# Minibinder variants against a bacterial GYD family protein

The target is a bacterial GYD family protein, with the sequence: MPHYLQQVAYSQEGWEAIVTDPQNRIEAVRPVIEKLGGRIEAAWFSFGDYDIVVITDMPDNVSAAAIAMAFAAGGACKSVQTTPLISPDEAVQALRKAHECG

The starting binder, which serves as the first reference, is: SERALRLARIMALHLKLVRKALERGSPEIGFYLFVAYKLWRGALEDYPEYFDREFVEEFFREADRVHDGSNEAIREVFRRYLPRLEEEVRRALS

All structures and outcomes described here are computed predictions, and none has been checked by experiment.

## Serine in place of Val35

With serine in place of the binder's Val35, computed binding goes down sharply. In the reference, this valine on helix 2 rests against the target's Trp15, whereas the mutant cannot be placed on the target with confidence. A small, polar side chain is probably a poor partner for the broad indole ring. Val35 stays.

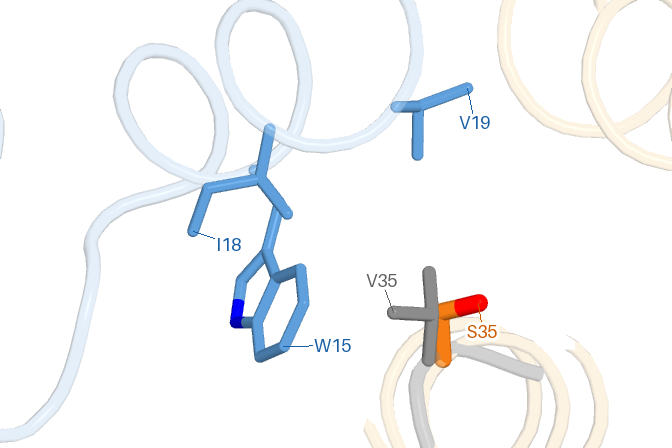
Serine (new side chain, orange) in place of Val35 (old side chain, gray), with the target's Trp15, Ile18 and Val19 in blue. In every panel, a dashed line is a polar contact in that particular model; the text counts only contacts that most of the models share.

## Arginine in place of Val35

Arginine in place of Val35 also ranks far worse than the reference, and no reliable complex emerges. Where valine offers the target's Trp15 a compact hydrocarbon surface, arginine brings length and a charge that is costly to bury. Together with serine, this suggests a site suited to a modest nonpolar residue, and valine is kept.

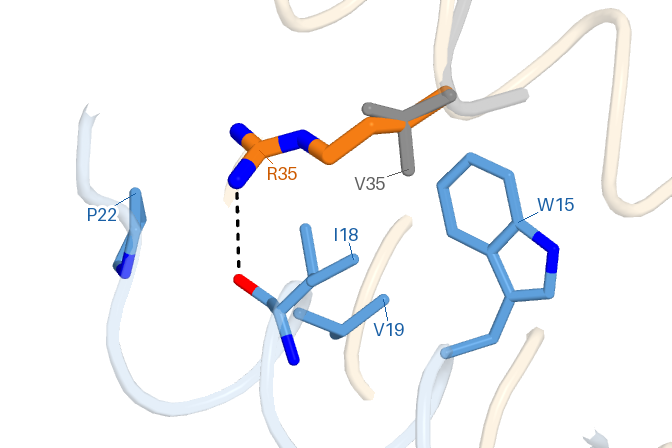
Arginine in place of Val35, near the target's Trp15, Ile18, Val19 and Pro22.

## Valine in place of Leu7

The mutant with valine in place of Leu7, on helix 1, comes out far behind in the prediction. Leucine lies against the target's Gln12, but with valine the binding mode is uncertain. Valine's shorter reach and lower helix propensity may both contribute, though this modest contact hardly explains so large a drop. Leucine remains.

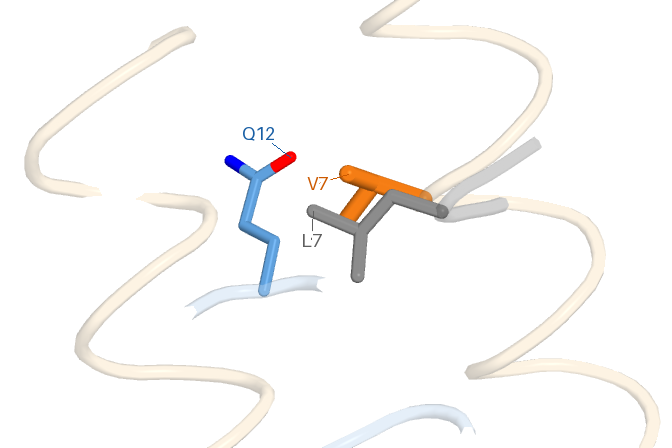
Valine in place of Leu7, beside the target's Gln12.

## Arginine in place of Lys20

Arginine in place of the binder's Lys20 leaves the ranking essentially unchanged. Neither side chain at this helix 1 position touches the target consistently, and both are long and positively charged, so the target presumably meets much the same surface. The mutation is not carried forward.

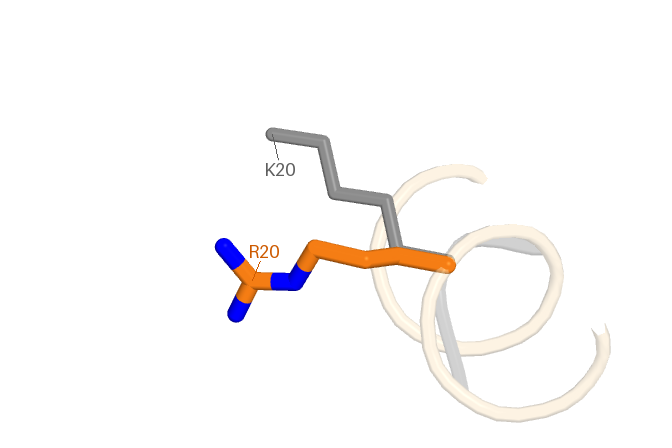
Arginine in place of Lys20, with no target residue near enough to be drawn.

## Asparagine in place of Ile10

Asparagine in place of Ile10 makes the modelled interaction much weaker. From helix 1, the isoleucine fits against the target's Glu16 and Val19; the mutant has no dependable bound structure. An amide likely cannot replace the nonpolar contact with that valine and the glutamate's methylene groups, and asparagine is also a poor helix former. The reference stands.

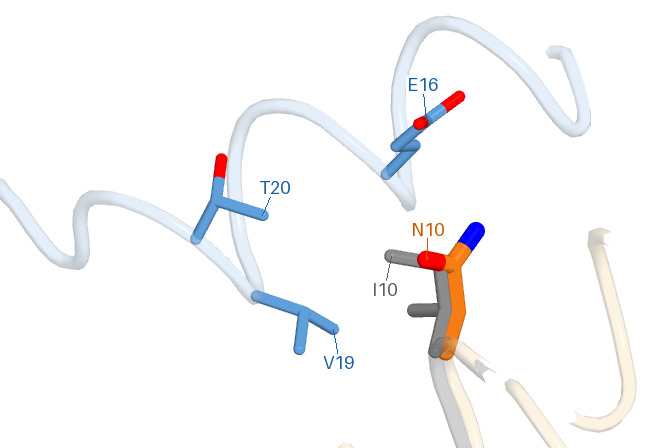
Asparagine in place of Ile10, with the target's Glu16, Val19 and Thr20.

## Serine in place of Lys38 and histidine in place of Arg41

A mutant combining serine in place of Lys38 with histidine in place of Arg41, both on helix 2, is far inferior by the score. In the reference, Lys38 lies against the target's Trp15, Phe47 and Asp51, forms a salt bridge with that aspartate, and hydrogen bonds to the target backbone at Ser46, Gly48 and Tyr50. The binder's Arg41 pairs with the target's Asp49 and bonds to the backbone of its Gly48.

The mutant yields no trustworthy complex and is set aside. Shorter, largely uncharged side chains probably serve this acidic loop region poorly, but the loss cannot be apportioned between the two mutations.

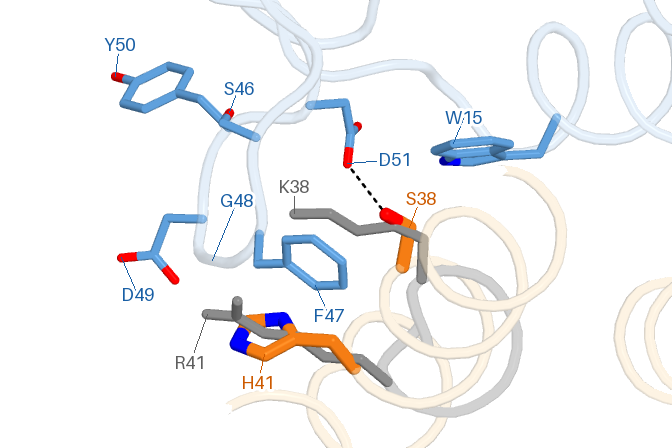
Serine in place of Lys38 and histidine in place of Arg41, with the target's Trp15 and Ser46 through Asp51.

## Arginine in place of Leu7 and phenylalanine in place of Leu39

Computed binding falls steeply with arginine in place of Leu7 and phenylalanine in place of Leu39. The original leucines meet the target's Gln12 from helix 1 and its Trp15 from helix 2, respectively, while the mutant's position on the target is unresolved. New charge at the first site or extra bulk at the second could be responsible. Neither mutation is retained.

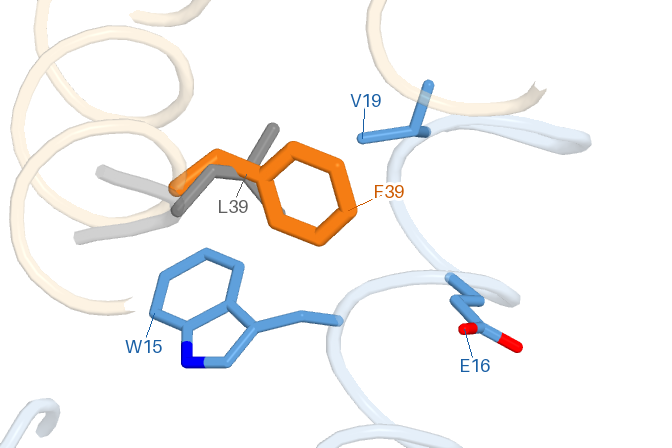
Phenylalanine in place of Leu39, near the target's Trp15, Glu16 and Val19.

## Tryptophan in place of Phe34

With tryptophan in place of Phe34, the modelled interaction gets stronger. Phenylalanine at this helix 2 position sits among the target's Trp15, Phe45, Ser46 and Phe47. Tryptophan keeps the aromatic neighbours, extends to the target's Asp51 and hydrogen bonds to the backbone of its Ser46. The indole plausibly suits this site because it combines a larger ring surface with an NH donor that phenylalanine lacks.

Elsewhere, the binder's Arg6 gains a salt bridge to the target's Glu13, and the binder's Phe31 loses contact with the target's Phe45. This mutant becomes the reference.

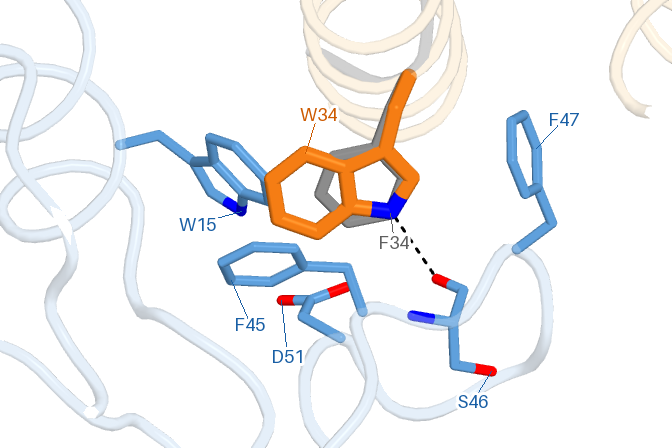
Tryptophan in place of Phe34, among the target's Trp15, Phe45, Ser46, Phe47 and Asp51.

## Glycine in place of Leu39

Glycine in place of Leu39 ranks far worse than the new reference. The leucine there touches the target's Trp15 and Val19, and without it no bound arrangement is predicted with confidence. Glycine removes the nonpolar side chain and may also loosen helix 2, which presents Trp34 and Lys38 to the target. Leu39 is kept.

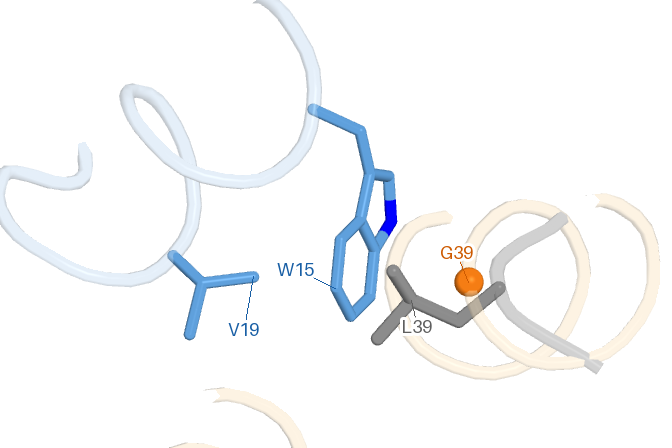
Glycine in place of Leu39, with the target's Trp15 and Val19.

## Lysine in place of Arg41

The prediction puts lysine in place of Arg41 about level with the reference. Lysine preserves the salt bridge to the target's Asp49 but gives up arginine's hydrogen bond to the target backbone at Gly48. Positive charge on a long side chain therefore seems to matter more here than that bond. The reference keeps arginine.

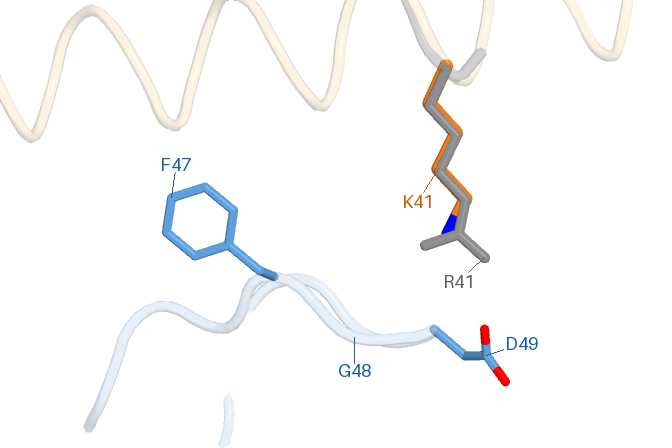
Lysine in place of Arg41, beside the target's Phe47, Gly48 and Asp49.

## Isoleucine in place of Trp34

Isoleucine in place of Trp34 sends computed binding far down. Tryptophan engages the target's Trp15, Phe45, Phe47 and Asp51 and the backbone of its Ser46, whereas the mutant's placement is too uncertain to assign contacts. Since phenylalanine also supports a defined interface, the site appears to need a flat aromatic ring, with hydrophobicity alone insufficient. Trp34 stays.

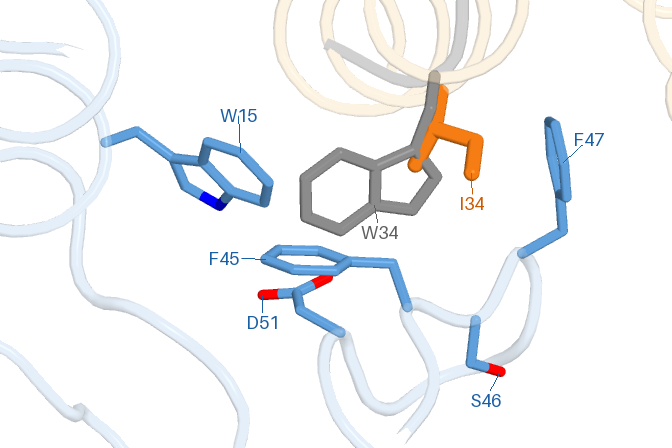
Isoleucine in place of Trp34, with the target's Trp15, Phe45, Ser46, Phe47 and Asp51.

## Tryptophan in place of Ile10

By the score, tryptophan in place of Ile10 is greatly inferior. Isoleucine's fit against the target's Glu16 and Val19 gives way to a poorly defined complex. The indole may be too large for the space, which, alongside the asparagine result, points to a need for both moderate size and nonpolar character. Isoleucine remains.

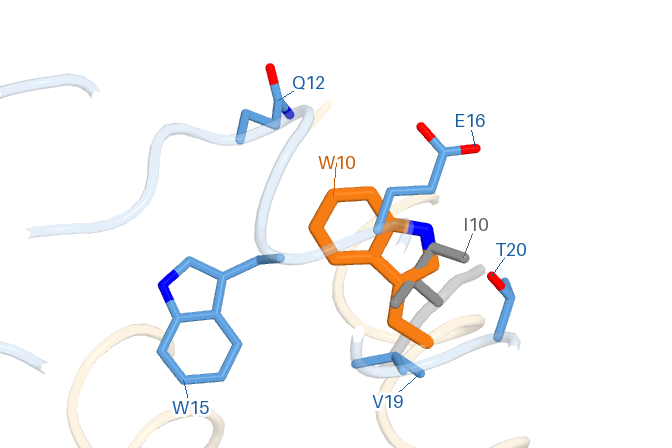
Tryptophan in place of Ile10, near the target's Gln12, Trp15, Glu16, Val19 and Thr20.

## Alanine in place of Arg3

The mutant with alanine in place of Arg3 comes out behind in the prediction. Near the start of helix 1, alanine retains the backbone hydrogen bond to the target's Gln12 but cannot form arginine's salt bridge with its Glu13. The binder's Arg6 also loses its pairing with the target's Glu13 and its packing against Glu16, and the binder's Leu7 loses its packing against Gln12. Arg3 seems to help seat this end of the helix, and it is retained.

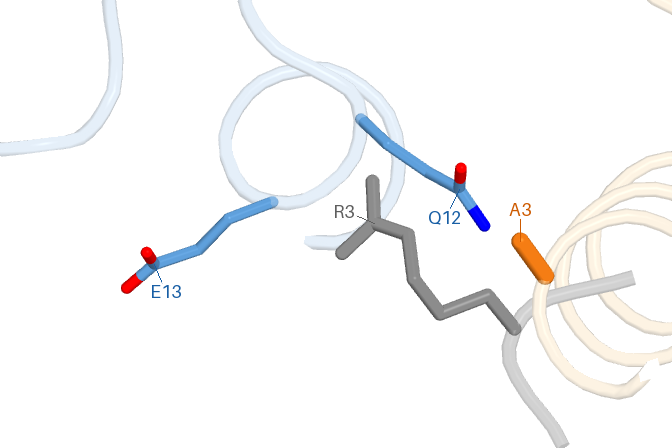
Alanine in place of Arg3, beside the target's Gln12 and Glu13.

## Aspartate in place of Lys38

Aspartate in place of Lys38 greatly weakens the modelled interaction, leaving no convincing bound structure. Lysine pairs with the target's Asp51 and donates hydrogen bonds to the backbone of its Ser46, Gly48 and Tyr50. Aspartate would bring negative charge to these oxygens and offer less hydrocarbon to the target's Trp15 and Phe47, a likely reason for the drop. Lys38, here changed on its own, stays in the reference.

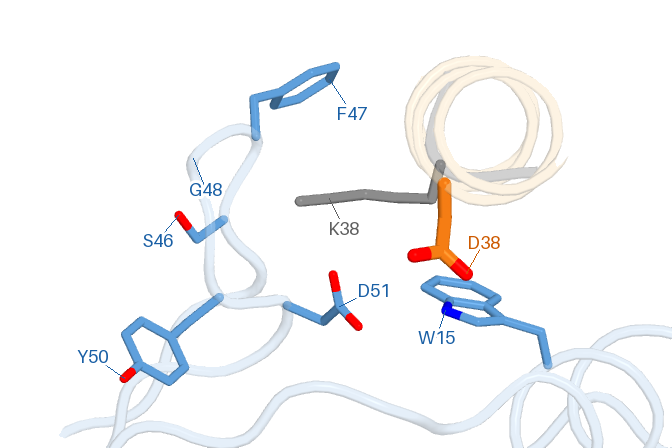
Aspartate in place of Lys38, laid onto the reference pose, with the target's Trp15, Ser46, Phe47, Gly48, Tyr50 and Asp51.

## Asparagine in place of Leu17 and glutamate in place of Arg24

Together, asparagine in place of Leu17 and glutamate in place of Arg24 rank better than the reference. Both lie on helix 1. Leucine only grazes the target's Val19, while the asparagine amide hydrogen bonds to that residue's backbone. Position 24 has no lasting target contact with either side chain. The new bond is a plausible cause, but neither mutation is tested alone.

Meanwhile, the binder's Arg3 gains packing against the target's Gln12, as does Trp34 against the target's Ile52. The binder's Arg6 loses its salt bridge to the target's Glu13 and its packing against Glu16, and the binder's Tyr47 no longer bonds to Gln12. Both mutations enter the reference.

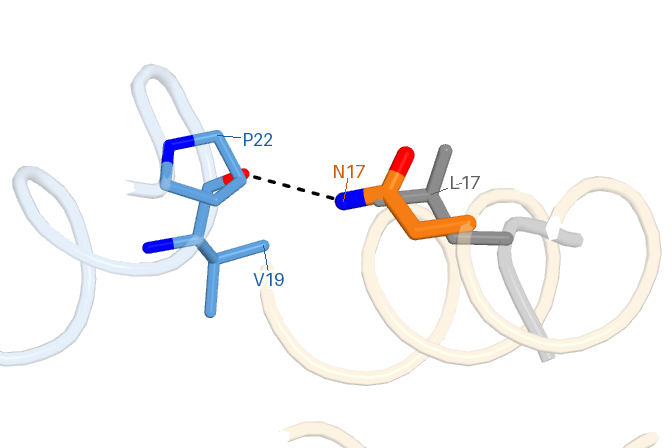
Asparagine in place of Leu17, with the target's Val19 and Pro22.

## Leucine in place of Asp64

Computed binding goes up with leucine in place of Asp64. The aspartate, on helix 3, makes no persistent contact with the target, whereas leucine settles against the target's Phe47. Covering more of this loop's aromatic ring with a nonpolar side chain probably accounts for the gain.

The binder's Arg6 now touches the target's Gln12 and pairs again with its Glu13, and the binder's Phe31 returns to the target's Phe45. The binder's Leu7 and Lys38 lose their packing against the target's Gln12 and Phe47, respectively. Leu64 is carried forward.

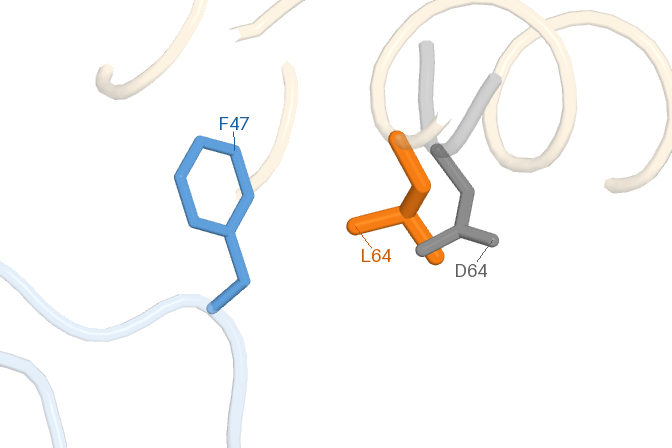
Leucine in place of Asp64, beside the target's Phe47.

## Tyrosine in place of Leu7

Tyrosine in place of Leu7 makes little difference to the ranking. In this reference leucine only brushes the target's Gln12, and tyrosine meets it more fully. The binder's Tyr47 regains its hydrogen bond to that glutamine, but the binder's Arg6 loses its packing there and its salt bridge to the target's Glu13. These changes may offset one another, and leucine stays.

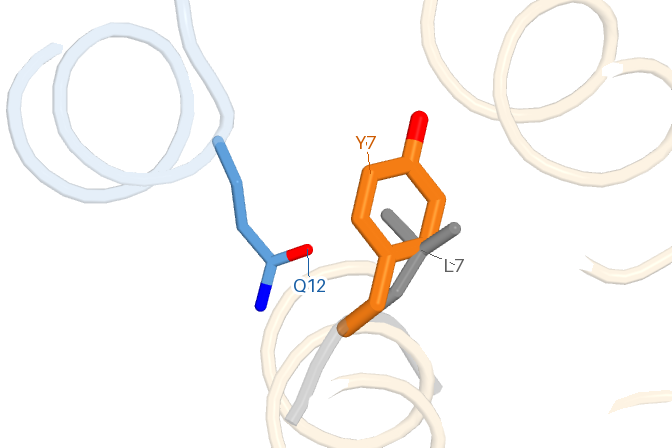
Tyrosine in place of Leu7, beside the target's Gln12.

## The final design

The best-ranked design has tryptophan in place of Phe34, asparagine in place of Leu17, glutamate in place of Arg24 and leucine in place of Asp64. It is far superior to the start by the score, and its interface is predicted with confidence.

Its sequence is: SERALRLARIMALHLKNVRKALEEGSPEIGFYLWVAYKLWRGALEDYPEYFDREFVEEFFREALRVHDGSNEAIREVFRRYLPRLEEEVRRALS

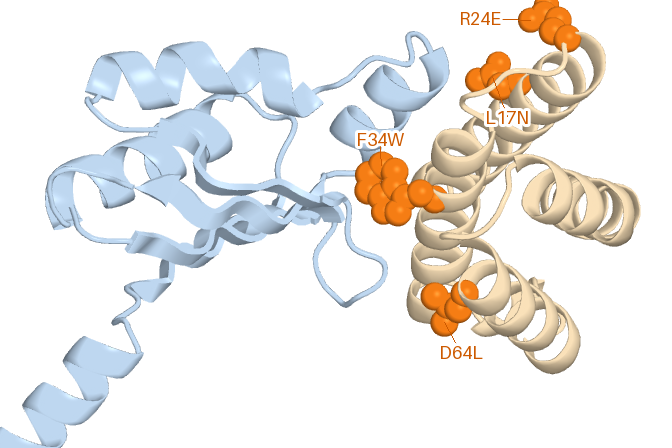
The whole final complex, with the target in pale blue, the binder in pale orange and the side chains that differ from the start as orange spheres.

## What the predictions favor against this target

The predictions favor an interface centred on binder helix 2, facing the target's Trp15 and its segment from Phe45 to Asp51. Binder position 34 does best with an aromatic ring, preferably tryptophan with its added hydrogen bond. Lysine suits position 38, where it meets the target's Asp51 and nearby backbone oxygens, and either arginine or lysine serves at 41, opposite the target's Asp49.

Around this centre, the favored binder residues are nonpolar and moderate in size: Val35 and Leu39 against the target's Trp15, Ile10 against its Val19, and Leu64 against its Phe47. On helix 1, Arg3 is preferred opposite the target's Glu13, position 7 accepts leucine or tyrosine, and Asn17 and Glu24 are supported only as a pair. The binder's Arg6, Leu13, His14, Phe31, Tyr37 and His67 also touch the target, but their preferences are untested.

The predictions argue against serine or arginine at binder position 35, a polar or very bulky residue at 10, valine at 7, isoleucine at 34, glycine at 39, and removing the positive charge at 3 or reversing it at 38.